# Fitting a nanobody to the strands of an archaeal BppU N-terminal domain-containing protein

The chemical problem at this site is that greasy and charged side chains sit side by side. The target, an archaeal BppU N-terminal domain-containing protein, presents β-strands on which phenylalanine and isoleucine lie among glutamates and lysines. A binder has to cover nonpolar surface while making up for any water it strips from nearby charges.

Target sequence: MKDIEFKLNSTDIHPNSEIKGTITVSYPGRYDGVVINTQILDSNEHITYKSYNGKTISNNVARLFINKDVMIDDKAEFTAVIKFEPTQEYEVKFRASIIEQHKEIESQIIFAKYSN

Starting nanobody (VHH): QVQLVESGGGLVQAGGSLRLSCAASGSISSLRFMGWYRQAPGKQRELVAAIMSLGYTLYGDFVKGRFTISRGNAKNTVYLQMNSLSVEDTAVYYCAAGLPGQDLDDPKYWGQGTQVTVSS

All structures and binding effects described here are computed predictions; none was measured in a laboratory. Residues are numbered sequentially along each chain, not by an antibody convention. Each round modifies the parent sequence, meaning the best design up to that point.

## Round 1: L54H

The binder's Leu54, in CDR2, rests against target Glu89, Tyr90, Glu91 and Lys113, and its backbone hydrogen-bonds to Glu91. According to the structural model, histidine here greatly decreases binding.

The variant has no reliable placement on the target, so its contacts are unknown. A flat, polar ring may be a poor substitute for leucine against the carbon-rich stems of those side chains. Leu54 stays.

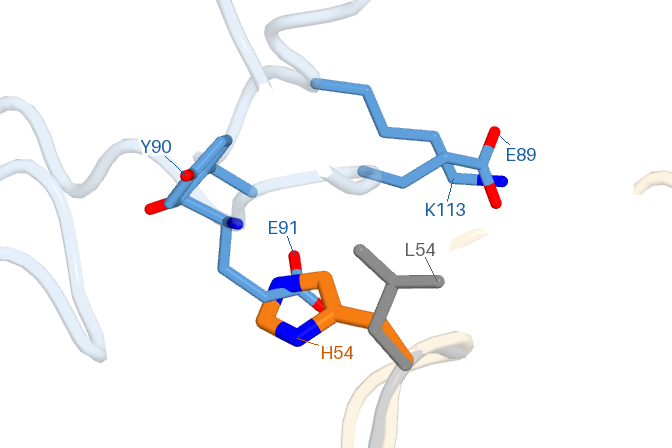
L54H overlaid on the parent's pose, with the old side chain gray, the new one orange, and target Glu89, Tyr90, Glu91 and Lys113 blue. Each close-up shows one of several predicted models, with close polar atoms joined by dashes; the description keeps to bonds found in a majority of the models.

## Round 2: L54V

Valine keeps binder position 54 aliphatic but shortens the side chain that meets target Glu89 through Glu91 and Lys113. The computed verdict is that it strongly destabilizes binding.

No dependable complex emerges, which suggests that hydrophobicity alone is insufficient. Valine branches closer to the backbone and may not reach the surface leucine covers. The parent sequence stands.

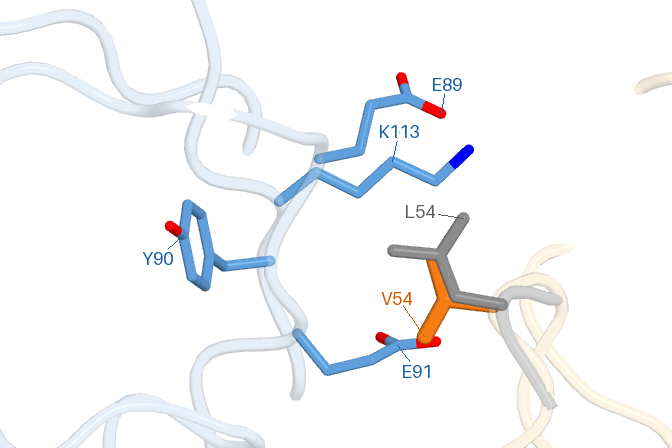
L54V overlaid on the parent's pose, beside target Glu89, Tyr90, Glu91 and Lys113.

## Round 3: L54R

Arginine puts a positive charge where the binder's Leu54 touches target Glu89, Tyr90, Glu91 and Lys113. The nanobody carrying it is predicted to underperform the parent sequence by a wide margin.

Its bound geometry is uncertain, so no salt bridge to the glutamates can be claimed. Arginine's length, its need for water and the nearby target lysine could all count against it. Leucine is retained.

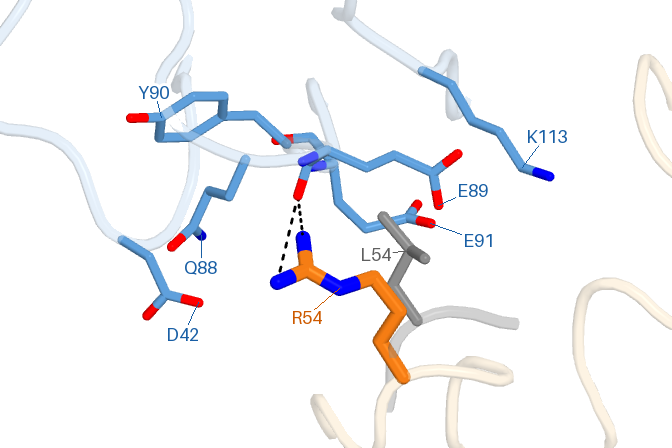
L54R among target Asp42, Gln88, Glu89, Tyr90, Glu91 and Lys113.

## Round 4: Y56S+Q102R

The binder's Tyr56, in CDR2, lies against target Leu41 and Phe111, while its Gln102, in CDR3, only grazes target Ile109 and Ile110. The prediction for replacing both is a large impairment.

Ser56 hydrogen-bonds to target Glu91 and touches Glu91 and Phe111, but Arg102 finds no lasting partner. The nanobody shifts, and its Asp105 gains a hydrogen bond to target Gln108. Meanwhile binder Leu54 loses its backbone bond to Glu91, and binder Asp103 loses its hold on target Lys2 and Gln108. Those losses plausibly outweigh the gains, though neither replacement can be blamed alone. The pair is dropped.

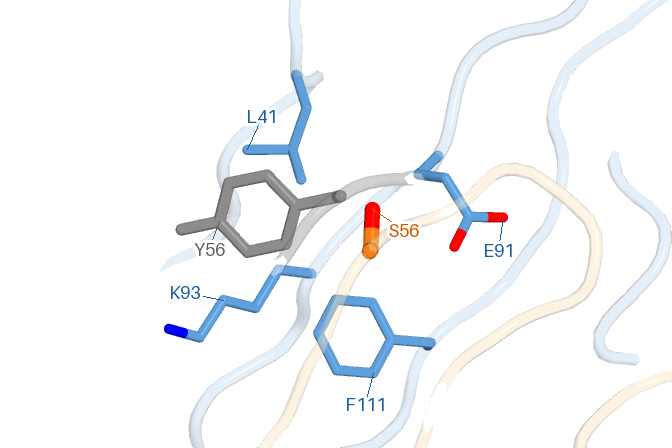
The Y56S replacement with target Leu41, Glu91, Lys93 and Phe111.

## Round 5: D103H

In CDR3, binder Asp103 forms a salt bridge with target Lys2 and leans on Gln108. With histidine in its place, modelled binding deteriorates.

His103 hydrogen-bonds to the target's Phe6 backbone and to Gln108, and sits against Gln108 and Ile110. The salt bridge is gone, however, and that charge pair appears to be worth more than the neutral contacts replacing it. Asp103 stays.

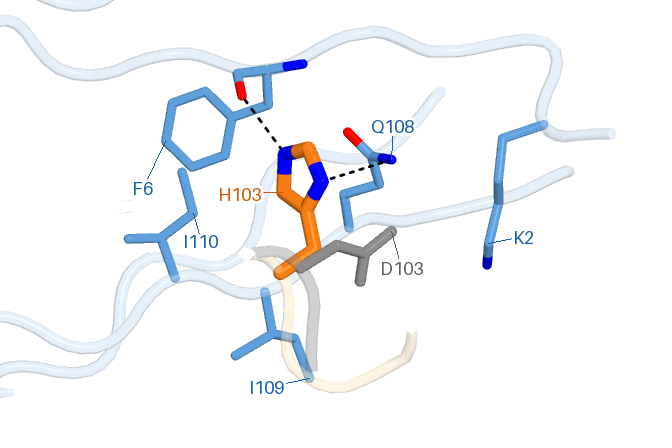
D103H with target Lys2, Phe6, Gln108, Ile109 and Ile110.

## Round 6: L54W

Tryptophan offers much more surface than binder Leu54 to target Glu89, Tyr90, Glu91 and Lys113. In the model, this replacement sharply decreases binding.

No convincing bound arrangement is found. The rigid indole may simply be too large for the space leucine occupies, and it is not carried forward.

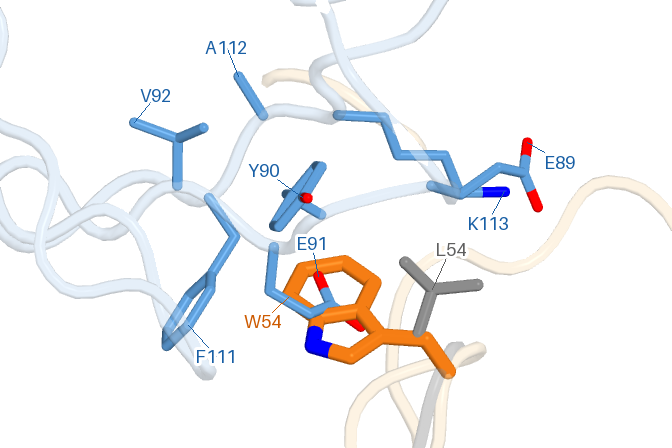
L54W overlaid on the parent's pose, near target Glu89 through Val92 and Phe111 through Lys113.

## Round 7: R32D+D103L

The binder's Arg32, in CDR1, forms a salt bridge with target Glu91, hydrogen-bonds to the Ala112 backbone and lies against the similarly charged Lys113. Binder Asp103 pairs with target Lys2 and touches Gln108. The predicted verdict on the double replacement is severely destabilizing.

Neither new side chain can be placed reliably. Removing salt bridges from separate loops is a plausible cause, but this round cannot apportion the damage. Both original residues remain.

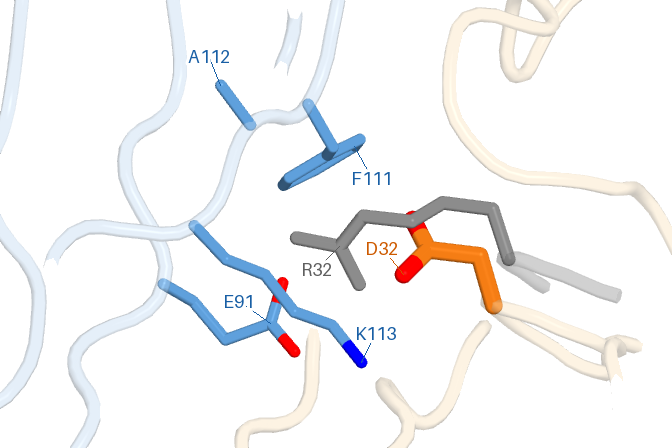
The R32D replacement of this pair, with target Glu91, Phe111, Ala112 and Lys113.

## Round 8: R32D

Here binder Arg32 changes alone, reversing the charge beside target Glu91, Ala112 and Lys113. This variant is expected to fall far short of the parent sequence.

Its placement is again uncertain, so R32D is enough for a large predicted loss without D103L. Aspartate might suit the lysine, but it is short, costly to dehydrate and probably repelled by Glu91. The parent sequence is unchanged.

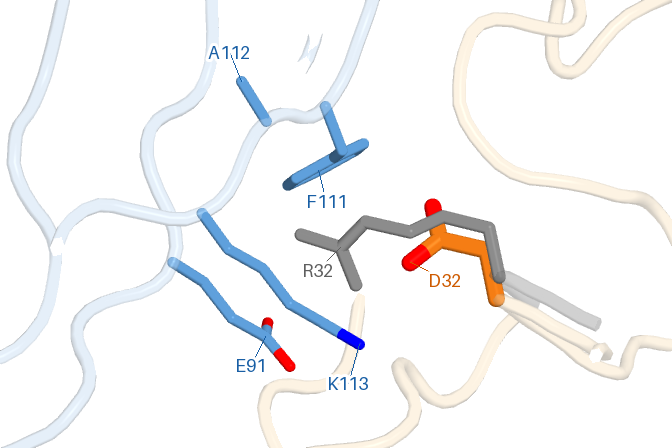
R32D beside target Glu91, Phe111, Ala112 and Lys113.

## Round 9: L104F

The binder's Leu104, in CDR3, meets target Ile109 through both side-chain packing and a hydrogen bond between backbones. Phenylalanine here is a probable major impairment, as modelled.

Phe104 keeps those interactions and also reaches target Phe111. Elsewhere, binder Tyr56 loses contact with Phe111, and binder Arg32 no longer holds its charge close to target Lys113. The larger ring may disturb CDR2 packing, although the contacts do not fully explain so large a drop. Leu104 is kept.

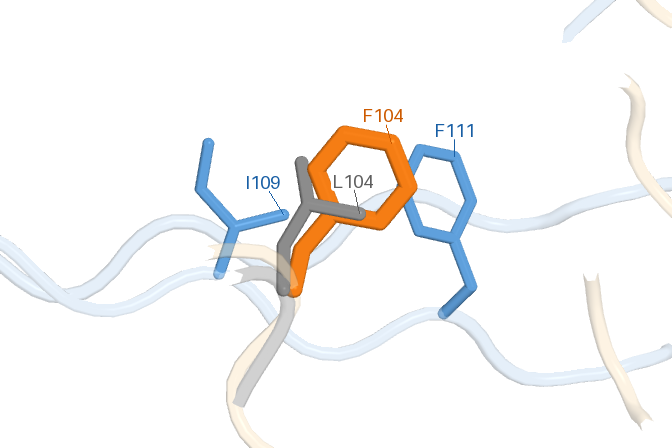
L104F with target Ile109 and Phe111.

## Round 10: Y56M

Methionine substitutes a flexible chain for the ring of binder Tyr56, which contacts target Leu41 and Phe111. Predicted binding deteriorates steeply.

There is no trustworthy complex to inspect. In this parent sequence, a nonpolar chain apparently cannot stand in for tyrosine, but the reason is unclear. The replacement is discarded.

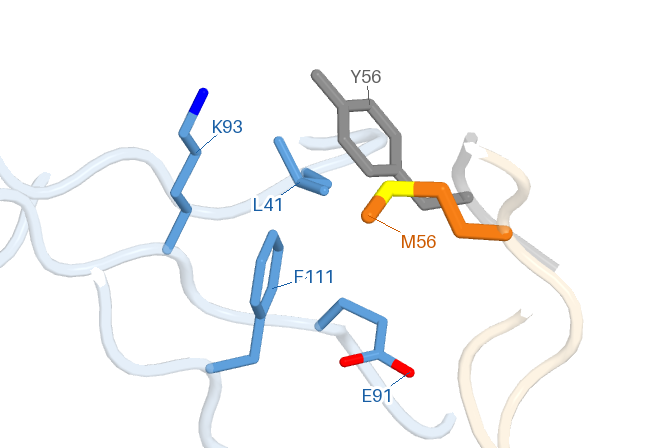
Y56M with target Leu41, Glu91, Lys93 and Phe111.

## Round 11: Y56S+L58E

Binder Tyr56 and Leu58, both in CDR2, touch target Phe111, and the tyrosine also reaches Leu41. According to the structural model, replacing them together greatly increases binding.

Ser56 hydrogen-bonds to target Glu91 through its backbone and side chain. Glu58 still contacts Phe111 and now lies along target Lys93, forming a salt bridge. Glutamate seems well suited here, with methylenes for packing and a carboxylate for the lysine.

Y56S also appears in the unsuccessful pair of round 4, so its company evidently matters, but no variant isolates either replacement. Both enter the new parent sequence.

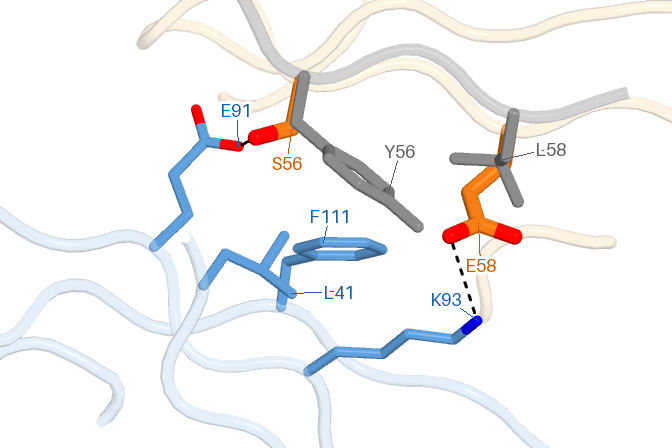
Y56S+L58E with target Leu41, Glu91, Lys93 and Phe111.

## Round 12: L54Y

In the updated parent sequence, binder Leu54 still nestles against target Glu89, Tyr90, Glu91 and Lys113, with its backbone bonded to Glu91. The computed verdict on tyrosine is strongly destabilizing.

The variant settles into no clear binding mode. Together with histidine, valine, arginine and tryptophan, this suggests a need for leucine's particular size and shape. Leu54 remains.

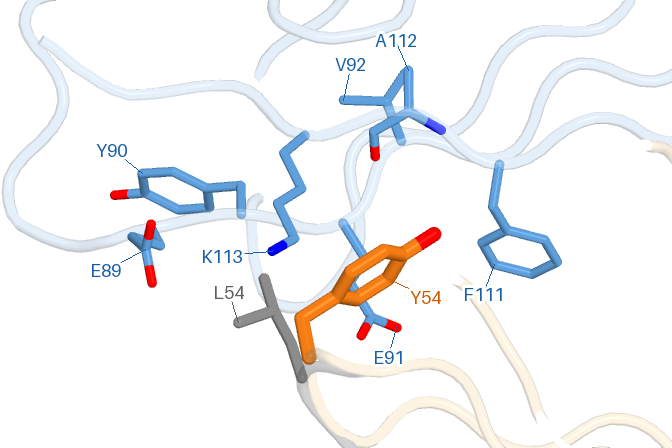
L54Y overlaid on the parent's pose, near target Glu89 through Val92 and Phe111 through Lys113.

## Round 13: M52R

The binder's Met52, in CDR2, lies across target Glu91 and Phe111. With arginine there, the nanobody is predicted to bind far less well than the parent sequence.

Its contacts cannot be assigned with confidence. Arginine could in principle pair with Glu91, but burying a bulky charged group beside Phe111 probably costs too much. Methionine is retained.

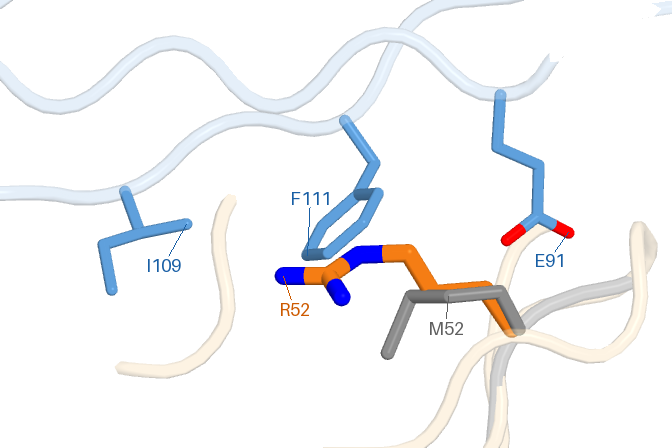
M52R overlaid on the parent's pose, with target Glu91, Ile109 and Phe111.

## Round 14: G101A

Binder Gly101, in CDR3, only brushes target Thr11 and Ile110. Adding a methyl group comes out as a large predicted impairment.

No reliable pose results, and such light contacts do not explain why. The loop may need a backbone conformation that favors glycine, or may pass too close to the target to fit a side chain. Gly101 stays.

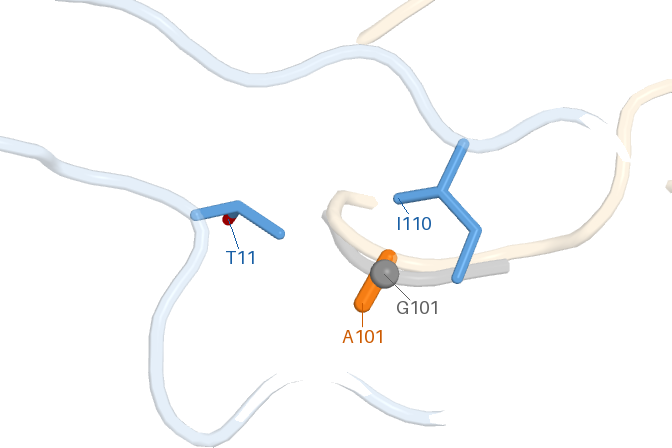
G101A with target Thr11 and Ile110.

## Round 15: P100D

The neighboring binder residue, Pro100, makes glancing contact with target Thr11. After replacement with aspartate, computed binding deteriorates severely.

Asp100 sits near the negative charge of target Asp12, and binder Arg32 loses the hydrogen bond it makes to the target's Phe111 backbone in this parent sequence. Repulsion and the loss of proline's rigidity could both contribute. Proline is kept.

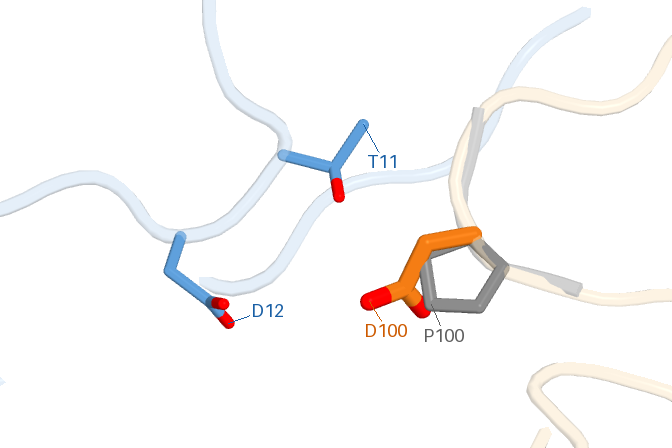
P100D with target Thr11 and Asp12.

## Round 16: R32M

In the current parent sequence, binder Arg32 hydrogen-bonds to the target's Phe111 backbone and presses against the positively charged Lys113, without its original salt bridge to Glu91. The model indicates that methionine increases binding.

Met32 fits against target Glu91, Phe111, Ala112 and Lys113. Binder Ser53 trades its hydrogen bond to Lys113 for backbone and side-chain bonds to Glu91, and binder Pro100 settles onto target Thr11. The binder's Met52 loses contact with Glu91, as does its Leu54 with Glu89.

Methionine probably preserves the packing of a long side chain while relieving repulsion from Lys113. Unlike aspartate, it brings no negative charge toward Glu91. R32M joins the parent sequence.

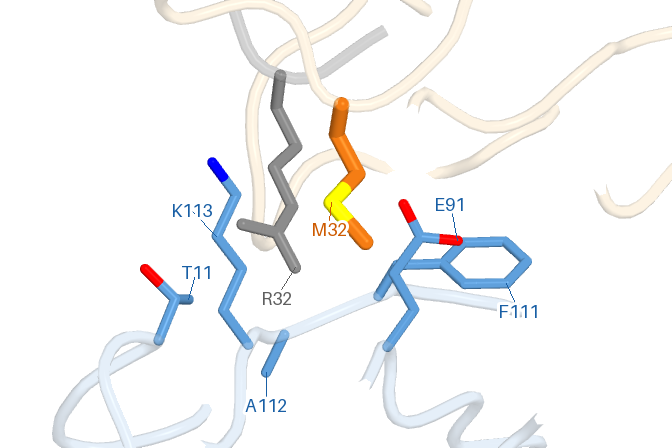
R32M with target Thr11, Glu91, Phe111, Ala112 and Lys113.

## Round 17: M52L

Binder Met52 now contacts only Phe111 on the target. The predicted verdict on leucine is stabilizing for binding.

Leu52 touches both Glu91 and Phe111, and binder Phe33 also comes to rest on Phe111. A branched, less flexible side chain may organize this patch better, while avoiding the charge that arginine introduces. M52L is carried forward.

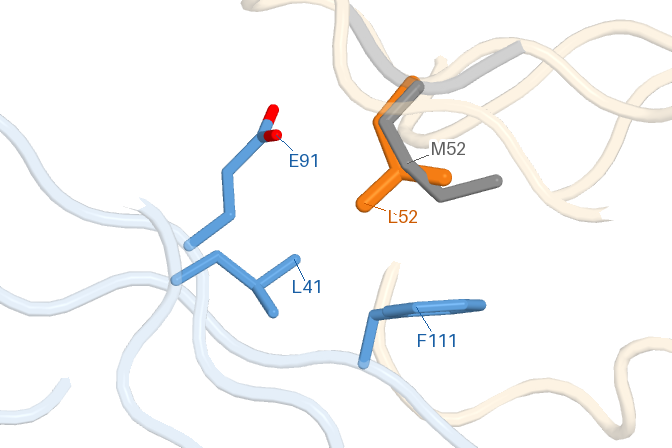
M52L with target Leu41, Glu91 and Phe111.

## The best design and what this target wants

The best design carries R32M+M52L+Y56S+L58E. It is predicted to bind far better than the starting nanobody, and its interface is modelled with confidence.

Final sequence: QVQLVESGGGLVQAGGSLRLSCAASGSISSLMFMGWYRQAPGKQRELVAAILSLGSTEYGDFVKGRFTISRGNAKNTVYLQMNSLSVEDTAVYYCAAGLPGQDLDDPKYWGQGTQVTVSS

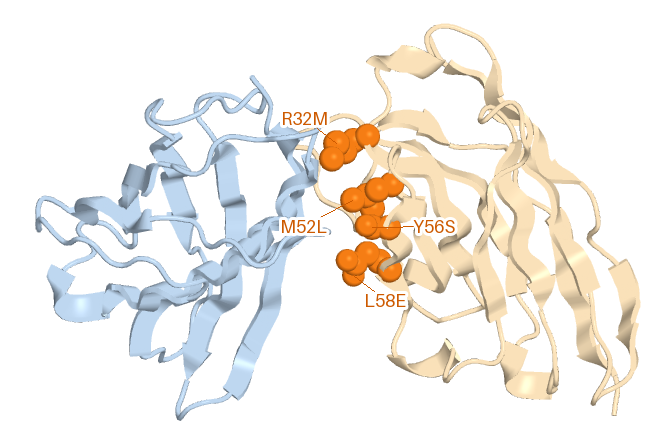
The whole final complex, with the target pale blue, the binder pale orange and side chains that differ from the start as orange spheres.

The predictions favor uncharged, nonpolar packing around target Phe111, supplied by binder Met32, Phe33, Leu52 and Leu104. Beside that patch, target Glu91 takes hydrogen bonds from binder Ser53 and the Leu54 backbone, and leucine beats every alternative tried at position 54. Binder Ser56 is favored in combination with Glu58, although it has no clear contact in the final complex.

They also favor acidic side chains facing particular lysines: binder Glu58 for target Lys93, and binder Asp103 and Asp105 for target Lys2. In CDR3, the backbones of Gly101 and Leu104 bond to those of target Phe111 and Ile109, respectively, while Pro100 rests on target Thr11.

On the binder, the predictions argue against charge at positions 32 and 52, an acid at 100, aromatic rings at 54 or 104, even a methyl group at 101, and giving up the salt bridge at 103. Well-fitted side chains and correctly paired charges are expected to matter more here than simply touching more of the target.